# Swaps in a minibinder against a cis-CaaD-like tautomerase

The target is a tautomerase cis-CaaD-like domain-containing protein.

Target sequence: MPLWHIYHPANTYSEQDKQDFARDITELYTSFGLPAFYVVVLFVEVGESDFYVGGKPSGDTVRIVVEHLARHLDDPEMRRRSTDRLDSIMVPYTRDRGLHWEFHTYESPRDLWKIAGQFPPPAGSEAEKAWARENKPIPY

Starting binder: QEKRRSRSEKRKKFERAFRRFLEAMRSFAEELREDVKKVKDGDEDDLEQLEARMRLYMRIMRRQFRYLLRLAAKLR

Folding the sequences together gives this model.
């Protein structure tokens, strides 16, 4: 499961922006073989009086937290490549709109992860491919 | 003057964006080249995923190029 929390100011993203951004994120992960339903994107509006950067209120910052469970990367070079890829997905909705942005990714243990009562199948397994084709959890 | 300073800042912004564009293009090309080597004959899932990444990366590069054109227009 990729989980994205996108903390943003009021009036930053239209409904269409959210649909487009979430679609771009989902397509990234499905292009690596993850089932689409693994991808969860939450847009979290934060009022300017509640959003501080450097000790000051900020109305032009987007803070993104990404959590990965379905795939883990151990090699620092692969981690940097992945991080650059995520940044590339973000910039149309951040830099290109004159917004400051910052994100980080963390990884959680797969054996602490359930979907609809099941531990998801191993990465790259035939069961995971079946979940991707059906776009839902199925018994395996 | 402030106009010259502002134009110098715009040029630096364009140069940074252009450098990032080239770096992303190189990284995507290297990744795709490695992926092509790993695709096994008759593995439909691998081929579909490779095609999806090719389409995605081209879309990303197209958006970054469009952004570069906007920055370049501001240098006039």

Every structure and binding effect here is computed, and none has been measured.

## R20S and Y67H

With R20S and Y67H engineered into the binder, the target is predicted to find it a tighter partner. Binder position 20, on helix 1, trades a salt bridge with target D87 for a hydrogen bond to R95. On helix 2, Y67 lies against target R95 and D96, while the smaller histidine touches only D96. Neither swap can be credited alone, and both go into the parent sequence.

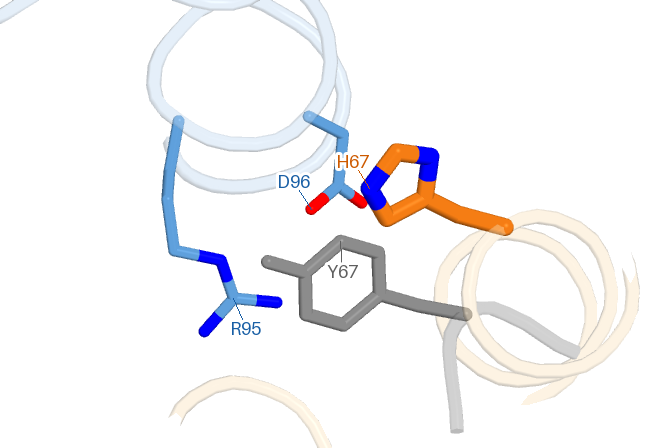
Y67H near R95 and D96, with the old side chain gray, the new one orange and target residues blue. Each close-up shows one of several predicted models, with close polar atoms joined by dashes; the text goes by what most predictions agree on, which may be fewer bonds.

## R59K

The R59K mutant should bind less avidly than the parent sequence. Lysine keeps the salt bridges to target D24 and E27, but elsewhere some packing shifts and binder Y57 loses its hydrogen bond to target R85. Arginine's broader head may hold helix 2 in a better position, so charge alone seems insufficient. R59 stays.

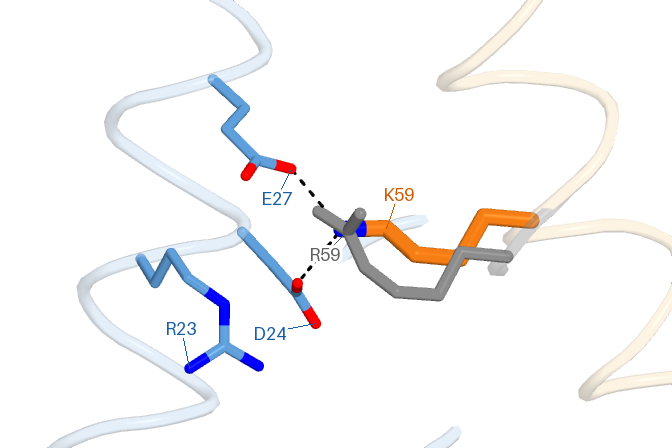
R59K beside target R23, D24 and E27.

## S27H and Y57W

Carrying S27H and Y57W, the binder forms a predicted interaction far weaker than the parent sequence's. No reliable complex emerges. In the parent, binder S27 only grazes target D84, while Y57 rests against target R85 and hydrogen-bonds to it. Tryptophan lacks that hydroxyl and both swaps add bulk, so either could be responsible.

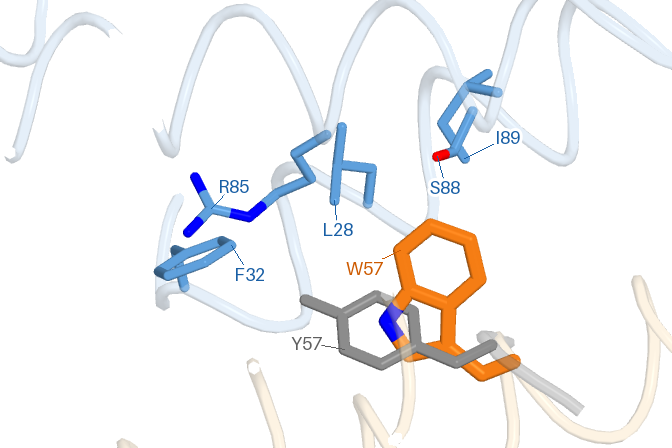
Y57W among target L28, F32, R85, S88 and I89.

## D45Y and R59L

With D45Y and R59L, the binder is expected to bind far worse than the parent sequence, and its placement becomes uncertain. Binder D45 normally pairs with target K129, and R59 with D24 and E27. Neutral side chains cannot form those salt bridges, which plausibly explains the loss.

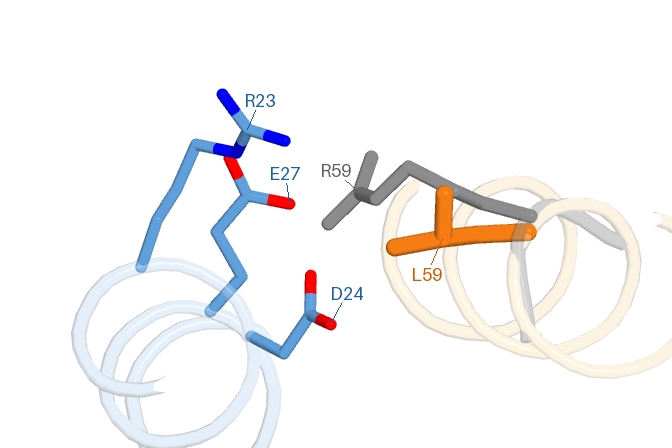
R59L, laid onto the parent's pose, near target R23, D24 and E27.

## R63H

Put R63H into the binder, and the target should find it a looser partner. Binder R63 forms a salt bridge with target D24, hydrogen-bonds to Y93 and leans on P92. Histidine keeps only the P92 contact, probably because it is shorter and mostly uncharged. The swap is dropped.

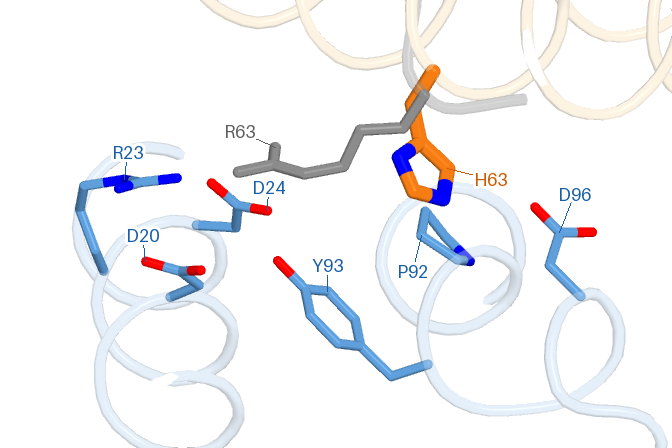
R63H with target R23, D24, P92, Y93 and D96.

## R63K

The R63K mutant should bind more avidly than the parent sequence. Lysine has the reach and charge to keep the contacts with target D24, P92 and Y93. In this model it also avoids arginine's close approach to the positive target R23, which may ease repulsion. K63 joins the parent sequence.

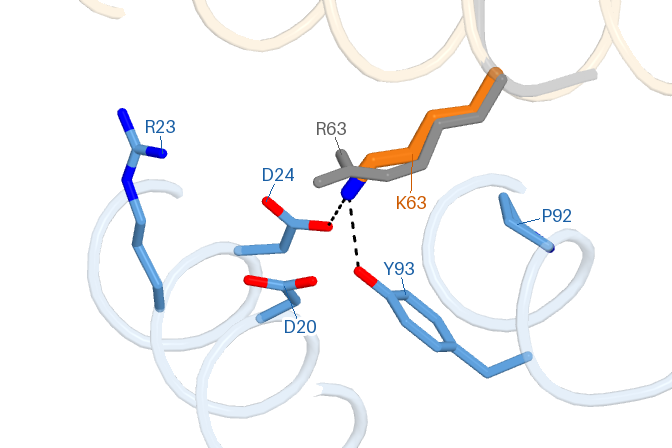
R63K with target R23, D24, P92 and Y93.

## E34D, Q49I, R59K and H67F

With E34D, Q49I, R59K and H67F, the computed interaction is much weaker than the parent sequence's. The binder has no dependable placement. R59K is already unfavorable alone. The other swaps shorten the acid that reaches target R81 and put hydrophobic groups beside target S31 and D96, so several small penalties may add up.

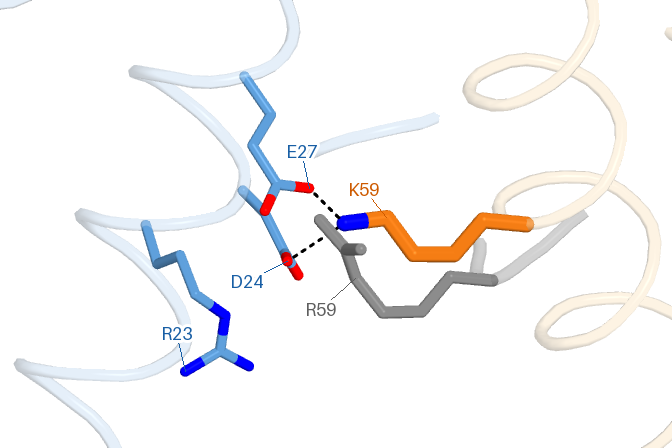
R59K near target R23, D24 and E27.

## E31D, D45Q, Q49P and L56R

Carrying E31D, D45Q, Q49P and L56R, the binder is predicted to bind far worse than the parent sequence. There is no trustworthy complex to inspect. The swaps shorten the partner of target R85, neutralize the partner of K129, put proline into helix 2 and place a charge where leucine nestles against target L28. Any of these could disrupt the fit.

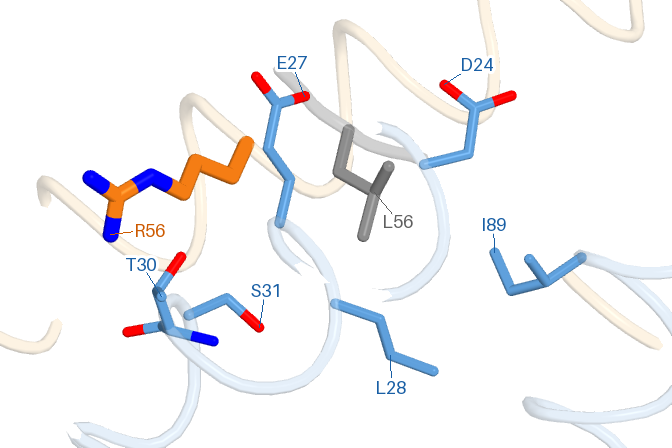
L56R among target D24, E27, L28, S31 and I89.

## K3E and A24Q

Once K3E and A24Q are introduced, the target is expected to find the binder a looser partner. Binder position 3 has no lasting target contact either way. Q24 settles against target S88, which alanine only brushes, and binder I60 touches S88 too. These added contacts don't explain the decline, and the candidate is set aside.

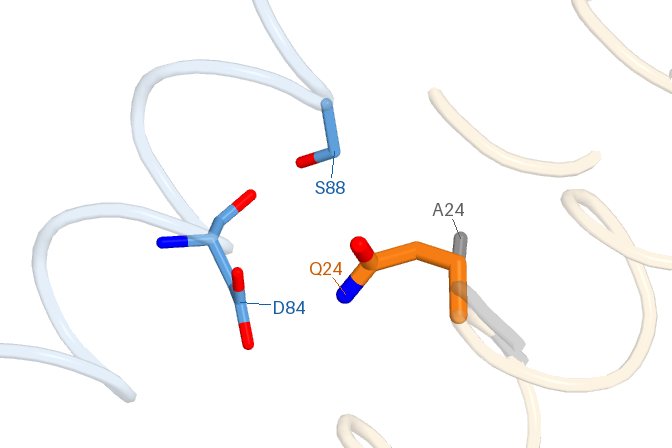
A24Q beside target D84 and S88.

## A17G, E30N, L56M and H67R

The mutant with A17G, E30N, L56M and H67R should bind much less avidly than the parent sequence. Its position on the target is unresolved. Glycine may destabilize helix 1, methionine is floppier than the leucine against target L28, and arginine at 67 would bring positive charge near target R95 as well as D96. Their effects cannot be separated.

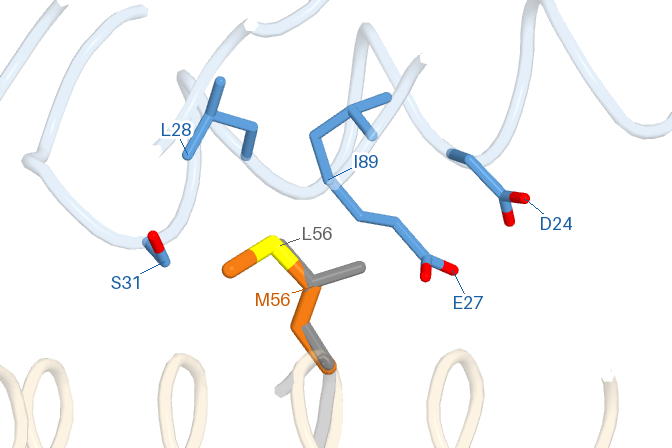
L56M among target D24, E27, L28, S31 and I89.

## A17G, D45E, I60F and Q64N

Carrying A17G, D45E, I60F and Q64N, the binder forms a far weaker modelled interaction than the parent sequence. E45 keeps the bridge to target K129, and F60 adds target P92 to its contacts with D24 and I89. However, N64 bonds to target R95, giving up glutamine's hydrogen bond to the S88 backbone and its contact with V91.

Binder S20 and K63 also lose their hydrogen bonds to target R95 and Y93. Extra packing apparently cannot offset the rearranged polar network, though G17 may also weaken helix 1.

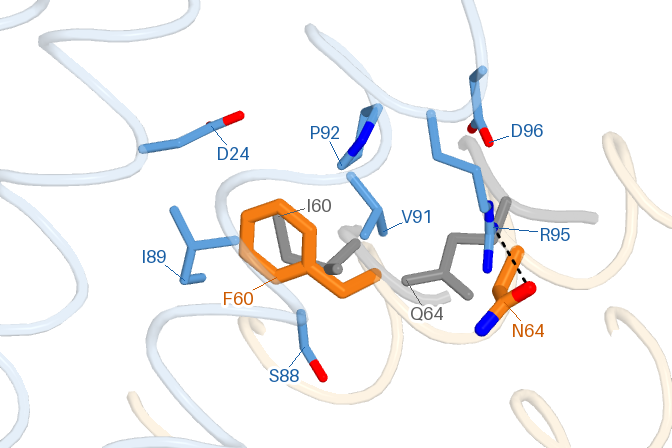
I60F and Q64N near target D24, S88, I89, V91, P92 and R95.

## E31L, E34F, Y57L and Q64S

With E31L, E34F, Y57L and Q64S, predicted binding is far worse than for the parent sequence. Binder L31 and F34 still touch target R85 and R81 but cannot form salt bridges. L57 loses the hydrogen bond to R85, and S64 leaves target S88 and V91 for D96. Binder D35 picks up a bridge to R85, yet these arginines seem poorly served by hydrophobic neighbors.

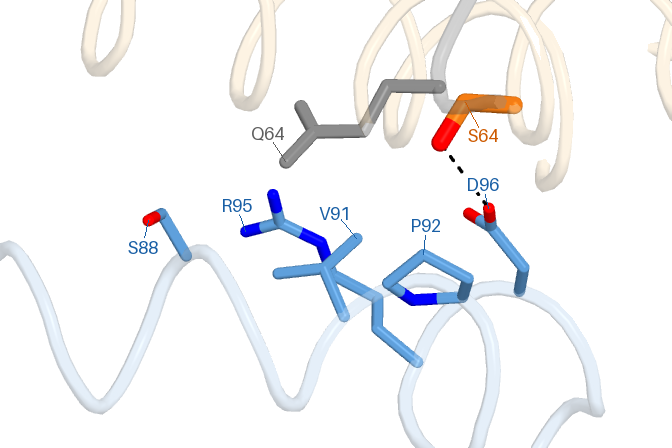
Q64S near target S88, V91, P92, R95 and D96.

## S27A, Q64F, F65L and R76N

If S27A, Q64F, F65L and R76N are built in, the target should find the binder an essentially unchanged partner. Of these positions, only 64 consistently contacts the target. Phenylalanine covers target S88, V91 and P92 but cannot hydrogen-bond to the S88 backbone, so gain and loss may cancel. The parent sequence stays.

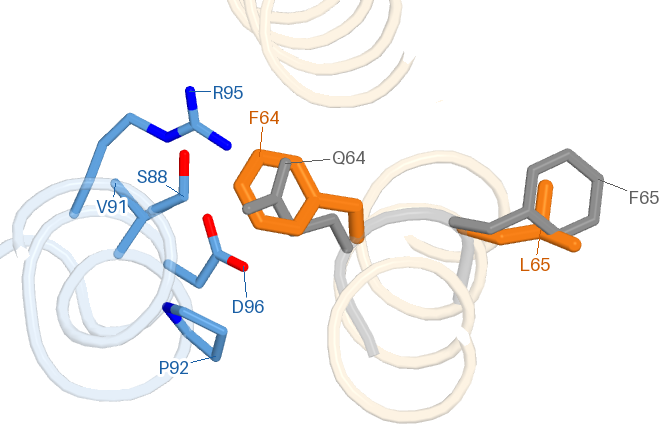
Q64F and F65L, with target S88, V91 and P92.

## Q49N, R59Y, K63D and H67R

The mutant combining Q49N, R59Y, K63D and H67R should bind far less avidly than the parent sequence. No convincing binding mode is found. Binder positions 59 and 63 both lose the positive charge that pairs with target D24, and D63 would probably repel it. That is a likely cause, though the other swaps may contribute.

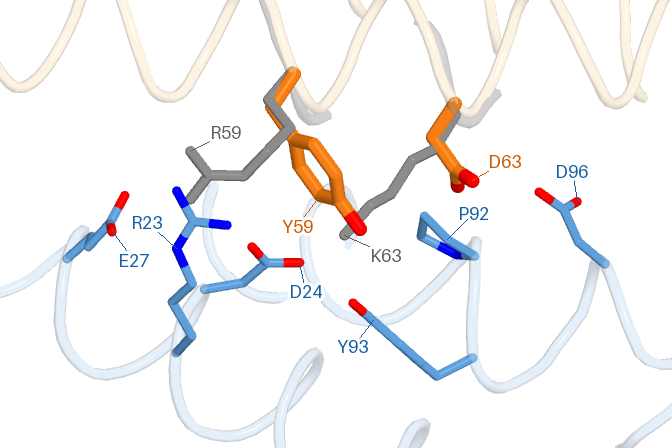
R59Y and K63D, laid onto the parent's pose, near target D24, E27, P92 and Y93.

## E2L, R16D, A24Q and Q64Y

Carrying E2L, R16D, A24Q and Q64Y, the binder forms a stronger predicted interaction than the parent sequence. Binder positions 2 and 16 stay clear of the target, and Q24 again rests against target S88. Y64 lies across target V91 and P92 while keeping the hydrogen bond to the S88 backbone.

Tyrosine thus combines phenylalanine's packing with glutamine's bonding. That is an appealing explanation, but no candidate isolates it. All four swaps enter the parent sequence.

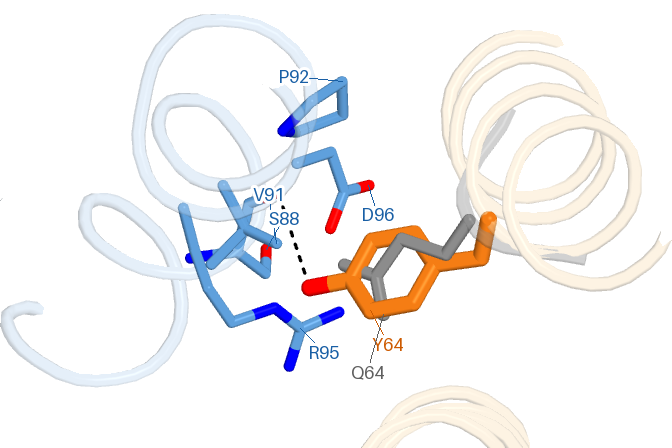
Q64Y beside target S88, V91 and P92.

## R7Y

With R7Y, the binder is expected to bind much like the parent sequence. Neither side chain at this helix 1 position engages the target, so the ring has no partner there. R7 is retained.

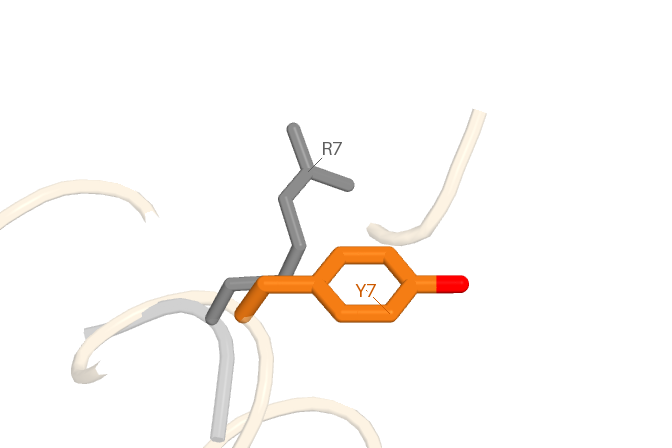
R7Y, with no target residue close enough to draw.

## S27A and R33A

Add S27A and R33A, and the target is predicted to find the binder about as tight a partner as before. Both helix 1 positions lack lasting target contacts before and after, so trimming them presumably costs little. Neither swap is kept.

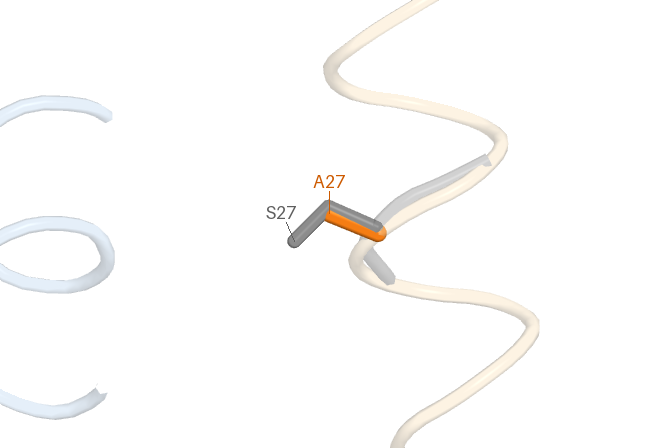
S27A, with no target residue near enough to show.

## E48R

The E48R mutant should bind about as avidly as the parent sequence. Binder position 48 adjoins the interface residue Q49 but holds no target contact with either charge, which fits the neutral result. E48 stays.

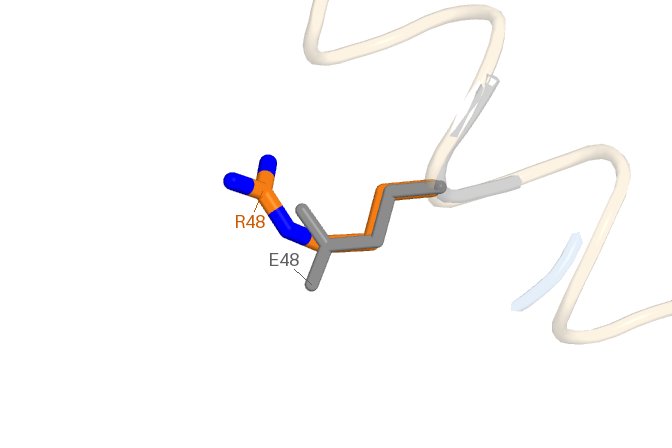
E48R, with no target residue in drawing range.

## The resulting design

The best design carries E2L, R16D, R20S, A24Q, R63K, Q64Y and Y67H. It is predicted to bind far better than the starting binder, with a confidently modelled interface.

Final binder: QLKRRSRSEKRKKFEDAFRSFLEQMRSFAEELREDVKKVKDGDEDDLEQLEARMRLYMRIMRKYFRHLLRLAAKLR

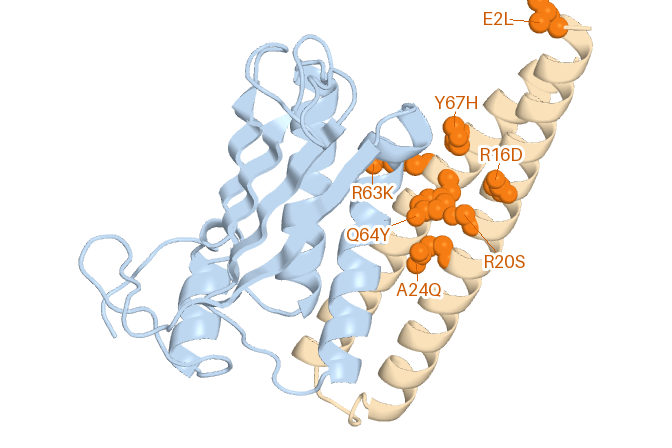
The final complex, with the target pale blue, the binder pale orange and the changed side chains as orange spheres.

## What this target wants

The predictions favor a binder whose helix 2 carries most of the interface, with long positive side chains facing target D24 and E27. Arginine is preferred at binder position 59 and lysine at 63, the only positions where single swaps shift the outcome. Target R23 remains close to both in the final model, so relief from repulsion is a doubtful reason for the lysine preference.

Binder L56 and I60 supply aliphatic packing against target L28 and I89, while Q49, A52 and R53 gather around target S31. Position 64 appears to suit tyrosine, which covers target V91 and P92 and bonds to the S88 backbone.

Polar partners complete the favored design: binder E31 and Y57 for target R85, D45 for K129, S20 for R95 and H67 beside D96. Evidence for these comes from modelled contacts and combined swaps, so it is less direct.

The predictions argue against removing salt bridges, shortening position 64, or putting glycine or proline into the helices, although these changes all occur alongside others. Swaps at binder positions 7, 27, 33 and 48 that make no target contact offer little predicted gain.